The target, a DUF3060 domain-containing protein from Streptomyces tanashiensis: MAVDASRLTHTCAAADSVKVTAESAKVTLLGACASVVVEGLNNRLWVTATKVLEFTLFSEDNVAFCRSFPDDVTVMGLRNLPIACRER

The starting design, a 93-residue minibinder: SNKEMVEKMPEQVRERVNKIVNDPNLSSKKMARELKRLKRAMSIVLKKEKSEEGKEEIKEEFEEYFDKLDKKVSEYDSEDVKEQLENAKEVLN

The predicted pose of the binder on its target:
């Protein structure tokens, strides 16, 4: 059985705050965002740079790949995985 | 960081309950889904609270939320919505 997944690309300006509420999306964030907040389900994110990365209490099964370390990473909800988003 | 995360969680539950209660356009299907997600979020909050005294304080707050949700859910003629609300209340047990 195939499951369709949407693919979204957004280029942040420095003041952009991005909230991801999608389900089963592949989201590419180019540039440097002020914040990235994930509230959705089963999303895959590629984040070039952000000051803040947050997975809310209502987020589940999301994976985010960071190309640079955010200033602040907060992981709530279930089974959310930030990869290469923290130095340790 | 864990302390900061734990302090944010009750606020996020409150905000979500207010959103659900104040949205006049939620369908029965969407309401049932929201209640399922709310139950899981509430369970996480209770699991993260380490003290029994803290858990009881959180449960009292959740009881107030369920009073509001009872009123909202009464607007629906849906067995599924009513069942999901009762399922969510099980976090108080």
């Amino acid at each position: 059985m195939a499951v369709d997944a949407s693919r979204l690309t957004h280029t942040c300006a420095a003041a952009d705050s991005v909230k991801v509420t999608a389900e089963s999306a592949k989201v590419t964030l180019l540039g440097a965002c002020a914040s990235v907040v994930v509230e959705g389900l089963n999303n895959r994110l590629w984040v070039t740079a952000t000051k803040v990365l947050e997975f809310t209490l209502f987020s589940e099964d999301n994976v985010a790949f960071c190309r640079s370390f955010p200033d602040d990473v907060t992981v709530m909800g279930l089974r959310n995985l930030p990869i290469a988003c923290r130095e340790r | 960081s864990n302390k900061e995360m734990v302090e944010k969680m009750p606020e996020q539950v409150r905000e979500r309950v207010n959103k659900i209660v104040n949205d006049p356009n939620l369908s029965s299907k969407k309401m049932a889904r929201e209640l399922k997600r709310l139950k899981r979020a509430m369970s996480i909050v209770l699991k993260k609270e380490k003290s029994e005294e803290g858990k009881e304080e959180i449960k009292e707050e959740f009881e107030e939320y369920f009073d509001k949700l009872d009123k909202k859910v009464s607007e629906y003629d849906s067995e599924d919505v009513k069942e999901q609300l009762e399922n969510a209340k099980e976090v108080l047990n």

The target's site is mostly loops, with nonpolar Leu41, Leu57, Phe58, Met76 and Leu78 alongside acidic Glu23, Glu39, Glu54 and Glu60. The binder meets it with helices 1 and 2. Every structure, gain, loss and tie here is computed rather than measured. Each variant is made from and compared with the working design, the best so far.

Problem. M9L replaces the binder's Met9, which rests against target Leu57 and Met76 from helix 1. Is it true that predicted binding would be unaffected?

Solution. No, it is predicted to drop, so Met9 stays. Leucine reaches the same partners, so the contacts do not explain the loss; flexible methionine may simply fit better.

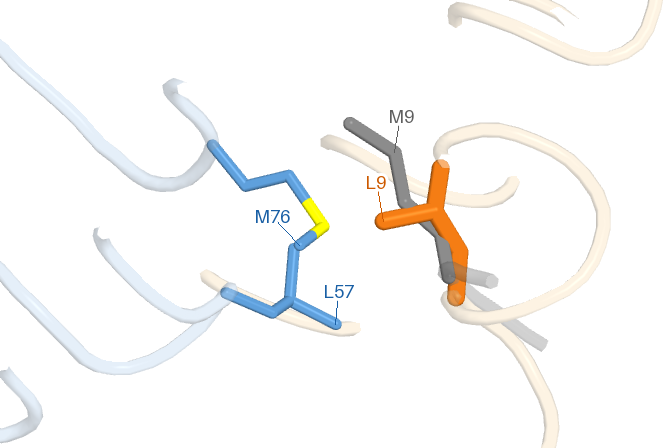
M9L beside target Leu57 and Met76, with the old side chain gray, the new one orange and target residues blue. Dashes in these pictures mark polar contacts in a single prediction; the discussion ignores those that don't recur across predictions.

Problem. A41Y puts tyrosine on helix 2, where the binder's Ala41 touches target Leu57 and Phe58. For predicted binding, is this an upgrade or a downgrade?

Solution. A large downgrade, and Ala41 stays. The variant cannot be placed reliably on the target, probably because the ring needs more room than this spot offers.

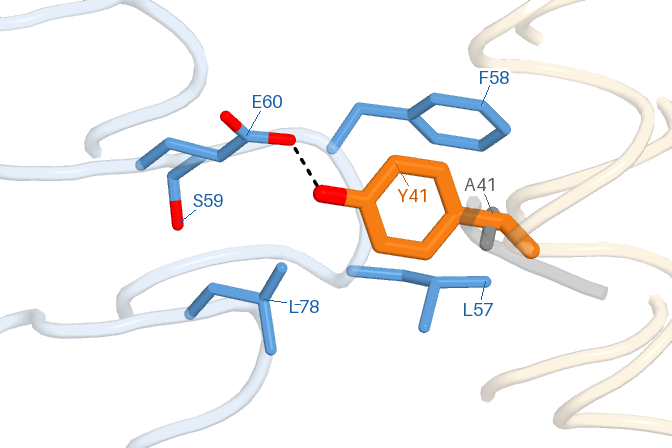
A41Y with target Leu57, Phe58, Glu60 and Leu78.

Problem. K8T changes the binder's Lys8, a helix 1 residue salt-bridged to target Glu54. Assess whether the variant is likely to gain or lose affinity.

Solution. It is expected to lose affinity and is set aside. Threonine makes no lasting contact, and binder Met5 comes away from target Thr74 and Met76. The salt bridge may help hold this end of the helix down.

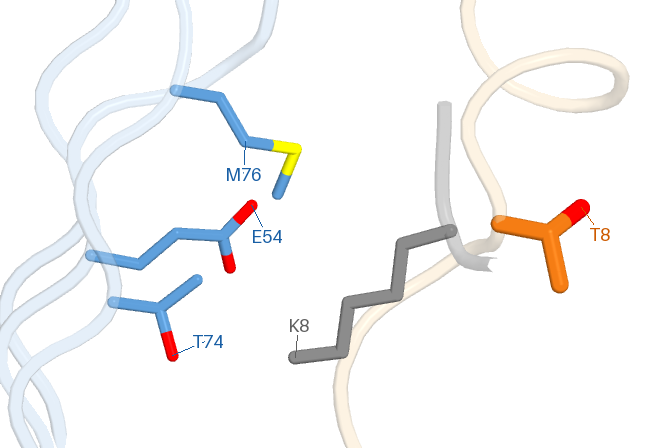
K8T with target Glu54, Thr74 and Met76.

Problem. L38E puts glutamate on helix 2, where the binder's Leu38 lies against target Phe58. Would modelled binding be unaffected?

Solution. No, modelled binding drops, and Leu38 stays. Glutamate still meets Phe58, as binder Arg37 now does too, but holding a negative charge against a nonpolar ring probably costs it favorable contact with water.

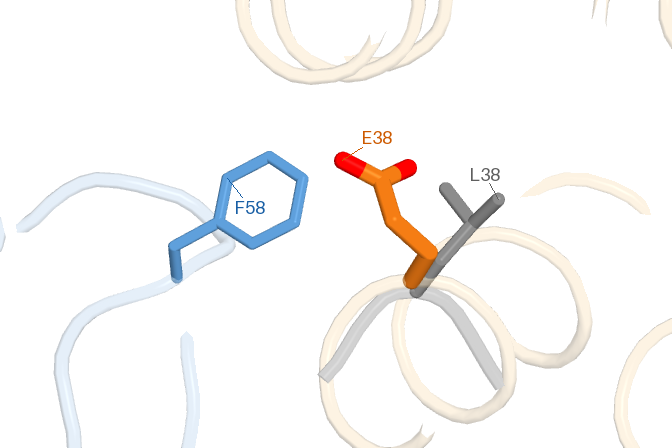
L38E beside target Phe58.

Problem. R16Q/R33L/R37I/A41L spans both helices. Binder Arg16 pairs with target Glu39 and leans on Phe58, while binder Arg33 pairs with target Glu23. Binder Arg37 hydrogen-bonds to the target backbone at Glu39 and Phe58 and touches target Leu41; binder Ala41 meets target Leu57 and Phe58. Is the predicted result an upgrade or a downgrade?

Solution. A large downgrade, and nothing is kept. No dependable bound arrangement emerges. Lost positive charges and added bulk at binder position 41 are both plausible causes, which this variant cannot separate.

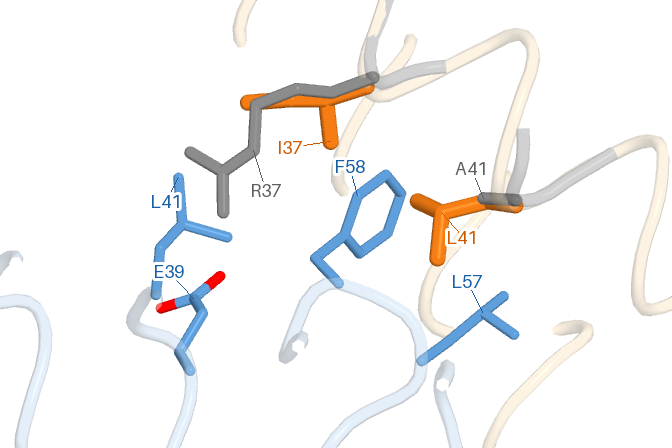
R37I and A41L laid onto the working design's pose, with target Glu39, Leu41, Leu57 and Phe58.

Problem. K8H/R33V/R40A/A41R changes binder Lys8, Arg33 and Arg40, salt-bridged to target Glu54, Glu23 and Glu60 respectively, and binder Ala41, next to target Leu57 and Phe58. Arg40 also touches target Leu78. Assess whether affinity is likely to rise or fall.

Solution. It is predicted to fall, so the working design stands. Binder His8 hydrogen-bonds to Glu54, while Val33 and Ala40 have no lasting partners. The new Arg41 touches target Leu57, Phe58 and Leu78, bonds to the Leu57 backbone and pairs with Glu60. Binder Arg37 trades the Glu39 backbone for Glu60, and binder Ile44 leaves Leu57. The new contacts apparently do not repay the losses.

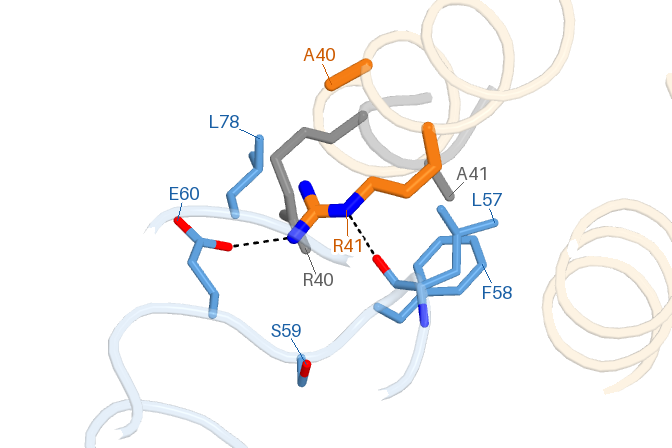
A41R and R40A with target Leu57, Phe58, Glu60 and Leu78.

Problem. M5V/R37M/R40N/A41Y replaces binder Met5, which lies on target Thr74 and Met76. On helix 2 it replaces Arg37, bonded to the target backbone; Arg40, against target Glu60 and Leu78; and Ala41, against target Leu57 and Phe58. Is it true that predicted binding would hold steady?

Solution. No, it is predicted to drop sharply, and the variant is discarded. No convincing complex forms. A41Y has that effect alone, so the cost of the other changes is unknown.

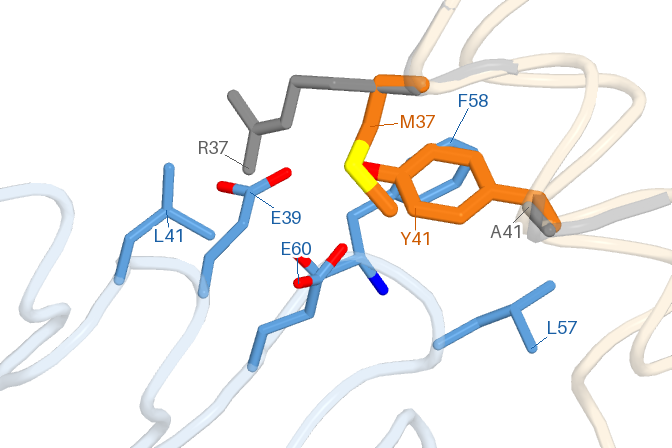
R37M and A41Y laid onto the working design's pose, with target Glu39, Leu41, Leu57, Phe58 and Glu60.

Problem. A41M gives the binder a longer, flexible side chain where Ala41 meets target Leu57 and Phe58. For computed binding, is it an upgrade or a downgrade?

Solution. A large downgrade, so alanine remains. Methionine keeps those partners and adds target Leu78, but binder Arg37 swaps its bond to the target's Glu39 backbone for a salt bridge with Glu60, and binder Ile44 loses Leu57. The extra bulk seems to displace its neighbors.

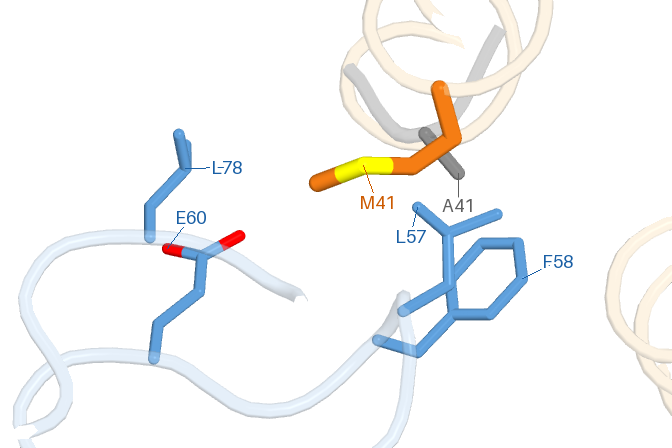
A41M with target Leu57, Phe58, Glu60 and Leu78.

Problem. K8I/V13A/R37D/I44V changes binder Lys8, paired with target Glu54; Val13, which grazes target Leu57 and Phe58; Arg37, bonded to the target backbone; and Ile44, resting on target Leu57, Gly77 and Leu78. Assess whether the variant is likely to gain or lose affinity.

Solution. It is expected to lose a great deal and is dropped. Its position on the target is uncertain. Aspartate near target Glu39 and Glu60 may be repelled, though K8I also removes a salt bridge.

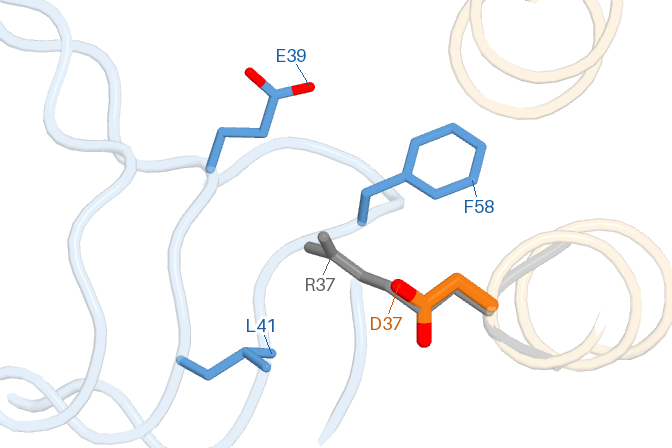
R37D laid onto the working design's pose, with target Glu39, Leu41 and Phe58.

Problem. L38M puts methionine where the binder's Leu38 touches target Phe58. Is it true that this would leave predicted binding unaffected?

Solution. No, predicted binding rises, and L38M enters the working design. The partner is still Phe58. Methionine is nonpolar, unlike glutamate, and unbranched, unlike leucine, so it may settle more comfortably against the ring.

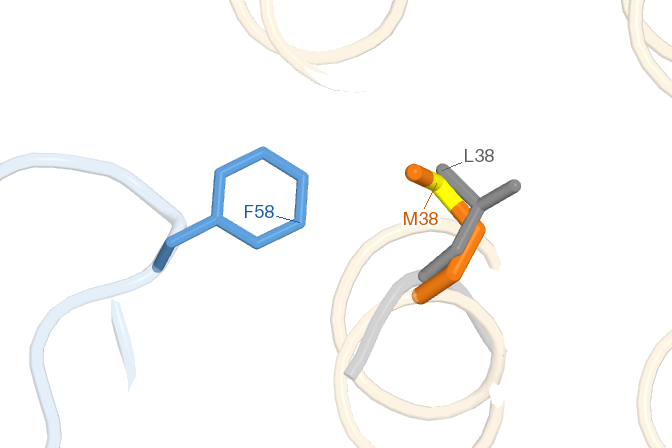
L38M beside target Phe58.

Problem. K30M replaces the binder's Lys30, a helix 2 residue with no consistent target partner. For predicted binding, is this an upgrade or a downgrade?

Solution. Neither; it is roughly a sideways move, and Lys30 stays. Methionine finds no consistent partner either, which probably explains the indifference.

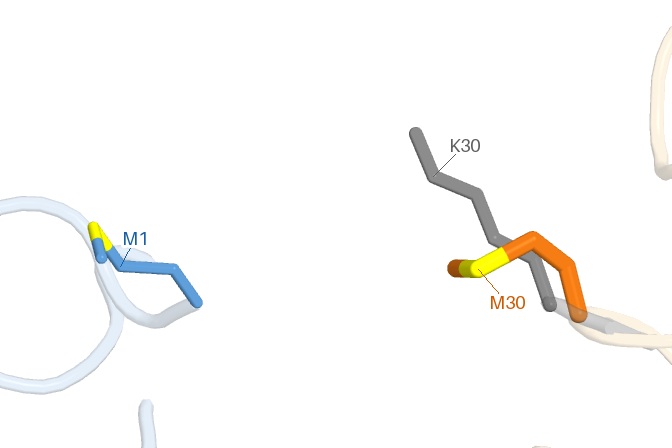
K30M with target Met1.

Problem. R16I/R33Y/R37V/A41F replaces binder Arg16 and Arg33, paired with target Glu39 and Glu23; Arg37, bonded to the target backbone; and Ala41, beside target Leu57 and Phe58. Assess whether these more hydrophobic side chains are likely to raise or lower affinity.

Solution. They are predicted to lower it greatly, and none is kept. The binder finds no reliable placement. Hydrophobic surface seems a poor substitute for the arginines' polar bonds, although a ring at binder position 41 could be enough to cause the loss.

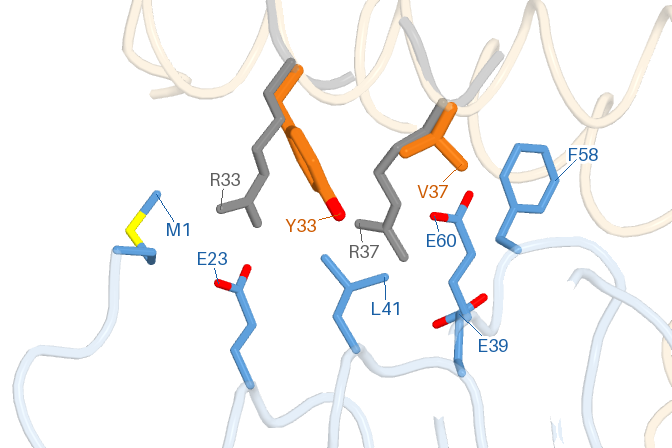
R33Y and R37V laid onto the working design's pose, with target Glu23, Glu39, Leu41 and Phe58.

Problem. V13F/R16V/R33K/R37S changes binder Val13, which skims target Leu57 and Phe58, and the binder arginines that respectively engage target Glu39, Glu23 and the backbone of Glu39 and Phe58. Would computed binding stay the same?

Solution. No, computed binding falls steeply, and the working design stands. Binder Phe13 presses on Leu57 and Phe58, Val16 keeps only Phe58, Lys33 still pairs with Glu23, and Ser37 just brushes Phe58. New salt bridges join binder Glu15 to target Lys19 and binder Lys19 to target Glu39. However, binder Met9 and Gln12 lose target Met76, and Gln12 also loses its packing against Leu57. A shifted helix 1 and the missing Arg37 bonds may both contribute.

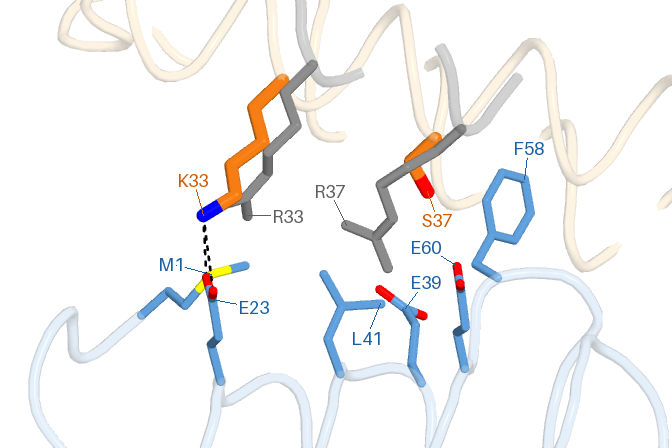
R37S and R33K with target Glu23, Glu39, Leu41 and Phe58.

Problem. A41M is now made with Met38 in the binder, again replacing the alanine against target Leu57 and Phe58. Is it a predicted upgrade or downgrade in this setting?

Solution. A large downgrade, and Ala41 is retained. Methionine additionally reaches target Glu60 and Leu78, but binder Arg37 again exchanges the Glu39 backbone for Glu60, and binder Ile44 loses target Leu57 and Gly77. A side chain can evidently gain contacts while costing its neighbors more.

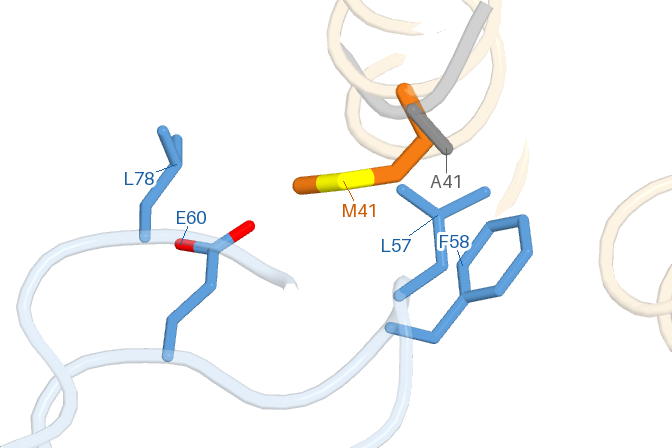
A41M among target Leu57, Phe58, Glu60 and Leu78.

Problem. R33K alone changes the binder's Arg33, salt-bridged from helix 2 to target Glu23. Assess whether the variant is likely to gain or lose affinity.

Solution. It is expected to gain affinity, and R33K joins the working design. Lysine makes the same salt bridge, so the contacts leave the gain unexplained. Its earlier appearance in a losing variant shows how grouped changes can hide a useful one.

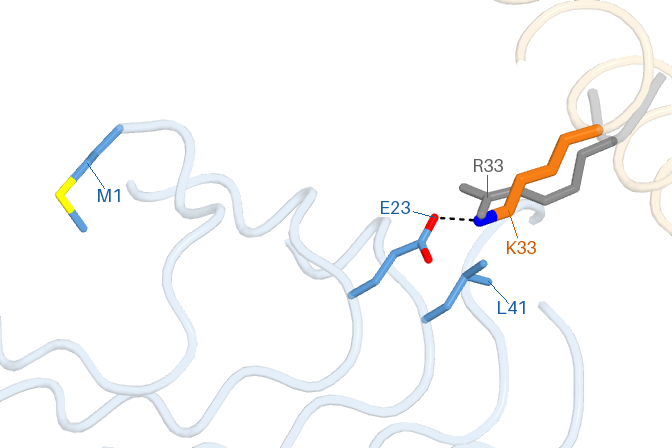
R33K with target Met1, Glu23 and Leu41.

Problem. K3Q/P10V/I44L/E57K changes binder Ile44, which touches target Leu57, Gly77 and Leu78 from helix 2. Binder Lys3 and Pro10 on helix 1 and Glu57 on helix 3 have no regular target contact. Is it true that predicted binding would be unaffected?

Solution. No, it is predicted to rise, and all four changes are carried forward. Binder Leu44 keeps the same partners, and the others still have none. Leucine may fit better, or removing proline may steady helix 1, but no single change can be credited.

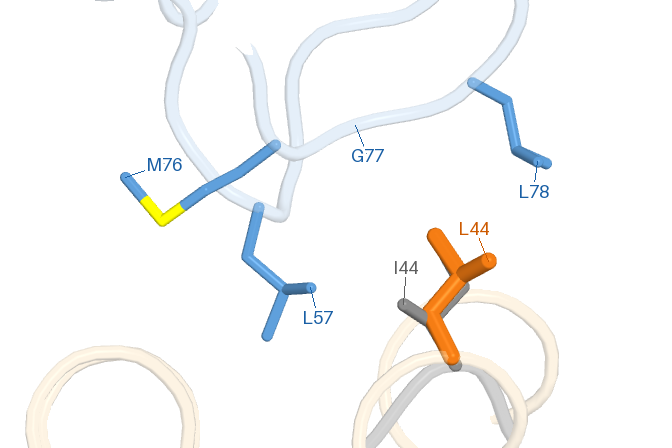
I44L with target Leu57, Met76, Gly77 and Leu78.

Problem. Q12W replaces the binder's Gln12 on helix 1, which hydrogen-bonds to target Glu54 and the Leu57 backbone while nestling against Thr56, Leu57 and Met76. For modelled binding, is it an upgrade or a downgrade?

Solution. A large downgrade, so Gln12 stays. No trustworthy bound structure results. Tryptophan is probably too bulky here, and its side chain cannot both donate and accept hydrogen bonds as glutamine's does.

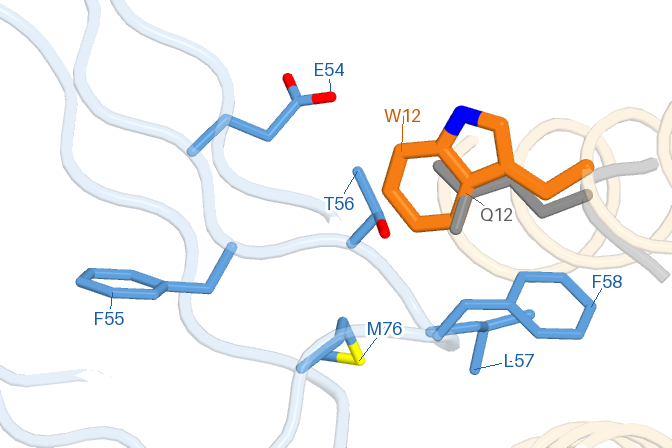
Q12W with target Glu54, Thr56, Leu57 and Met76.

The best design overall carries K3Q/P10V/R33K/L38M/I44L/E57K. Its interface is modelled with confidence, and it is predicted to bind far better than the start.

Its sequence: SNQEMVEKMVEQVRERVNKIVNDPNLSSKKMAKELKRMKRAMSLVLKKEKSEEGKEKIKEEFEEYFDKLDKKVSEYDSEDVKEQLENAKEVLN

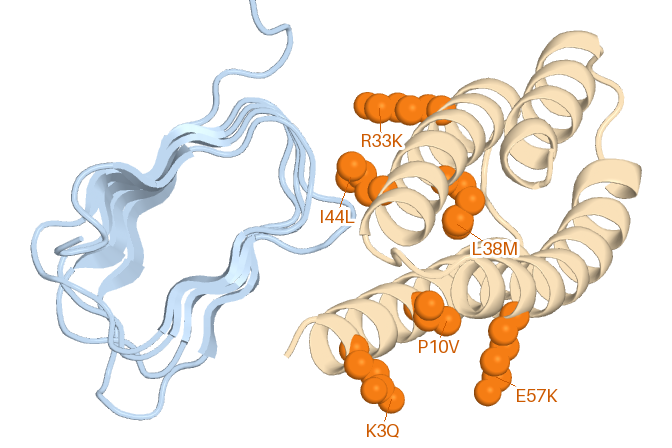
The final complex, with the target pale blue, the binder pale orange and side chains that differ from the start as orange spheres.

The predictions favor a binder that covers the target's nonpolar loops with closely fitting side chains. On helix 1, Met5 and Met9 share target Met76, with Met9 also on Leu57. On helix 2, Met38 meets target Phe58, small Ala41 sits against Leu57 and Phe58, Leu44 spans Leu57, Gly77 and Leu78, and Val45 adds contact with Leu57.

Around this patch they favor positive charge: binder Lys8, Arg16, Lys33 and Arg40 pair with target Glu54, Glu39, Glu23 and Glu60 respectively. Binder Gln12 and Arg37 supply hydrogen bonds to the target backbone. The case for Arg16, Arg37 and Arg40 is less direct, since they are only ever changed in groups.

On the binder, the predictions disfavor enlarging Ala41 or putting tryptophan at position 12, and to a lesser degree glutamate at 38, threonine at 8 or leucine at 9. At the interface they favor modest changes of shape that preserve a position's charge or nonpolar character, though even these need checking individually.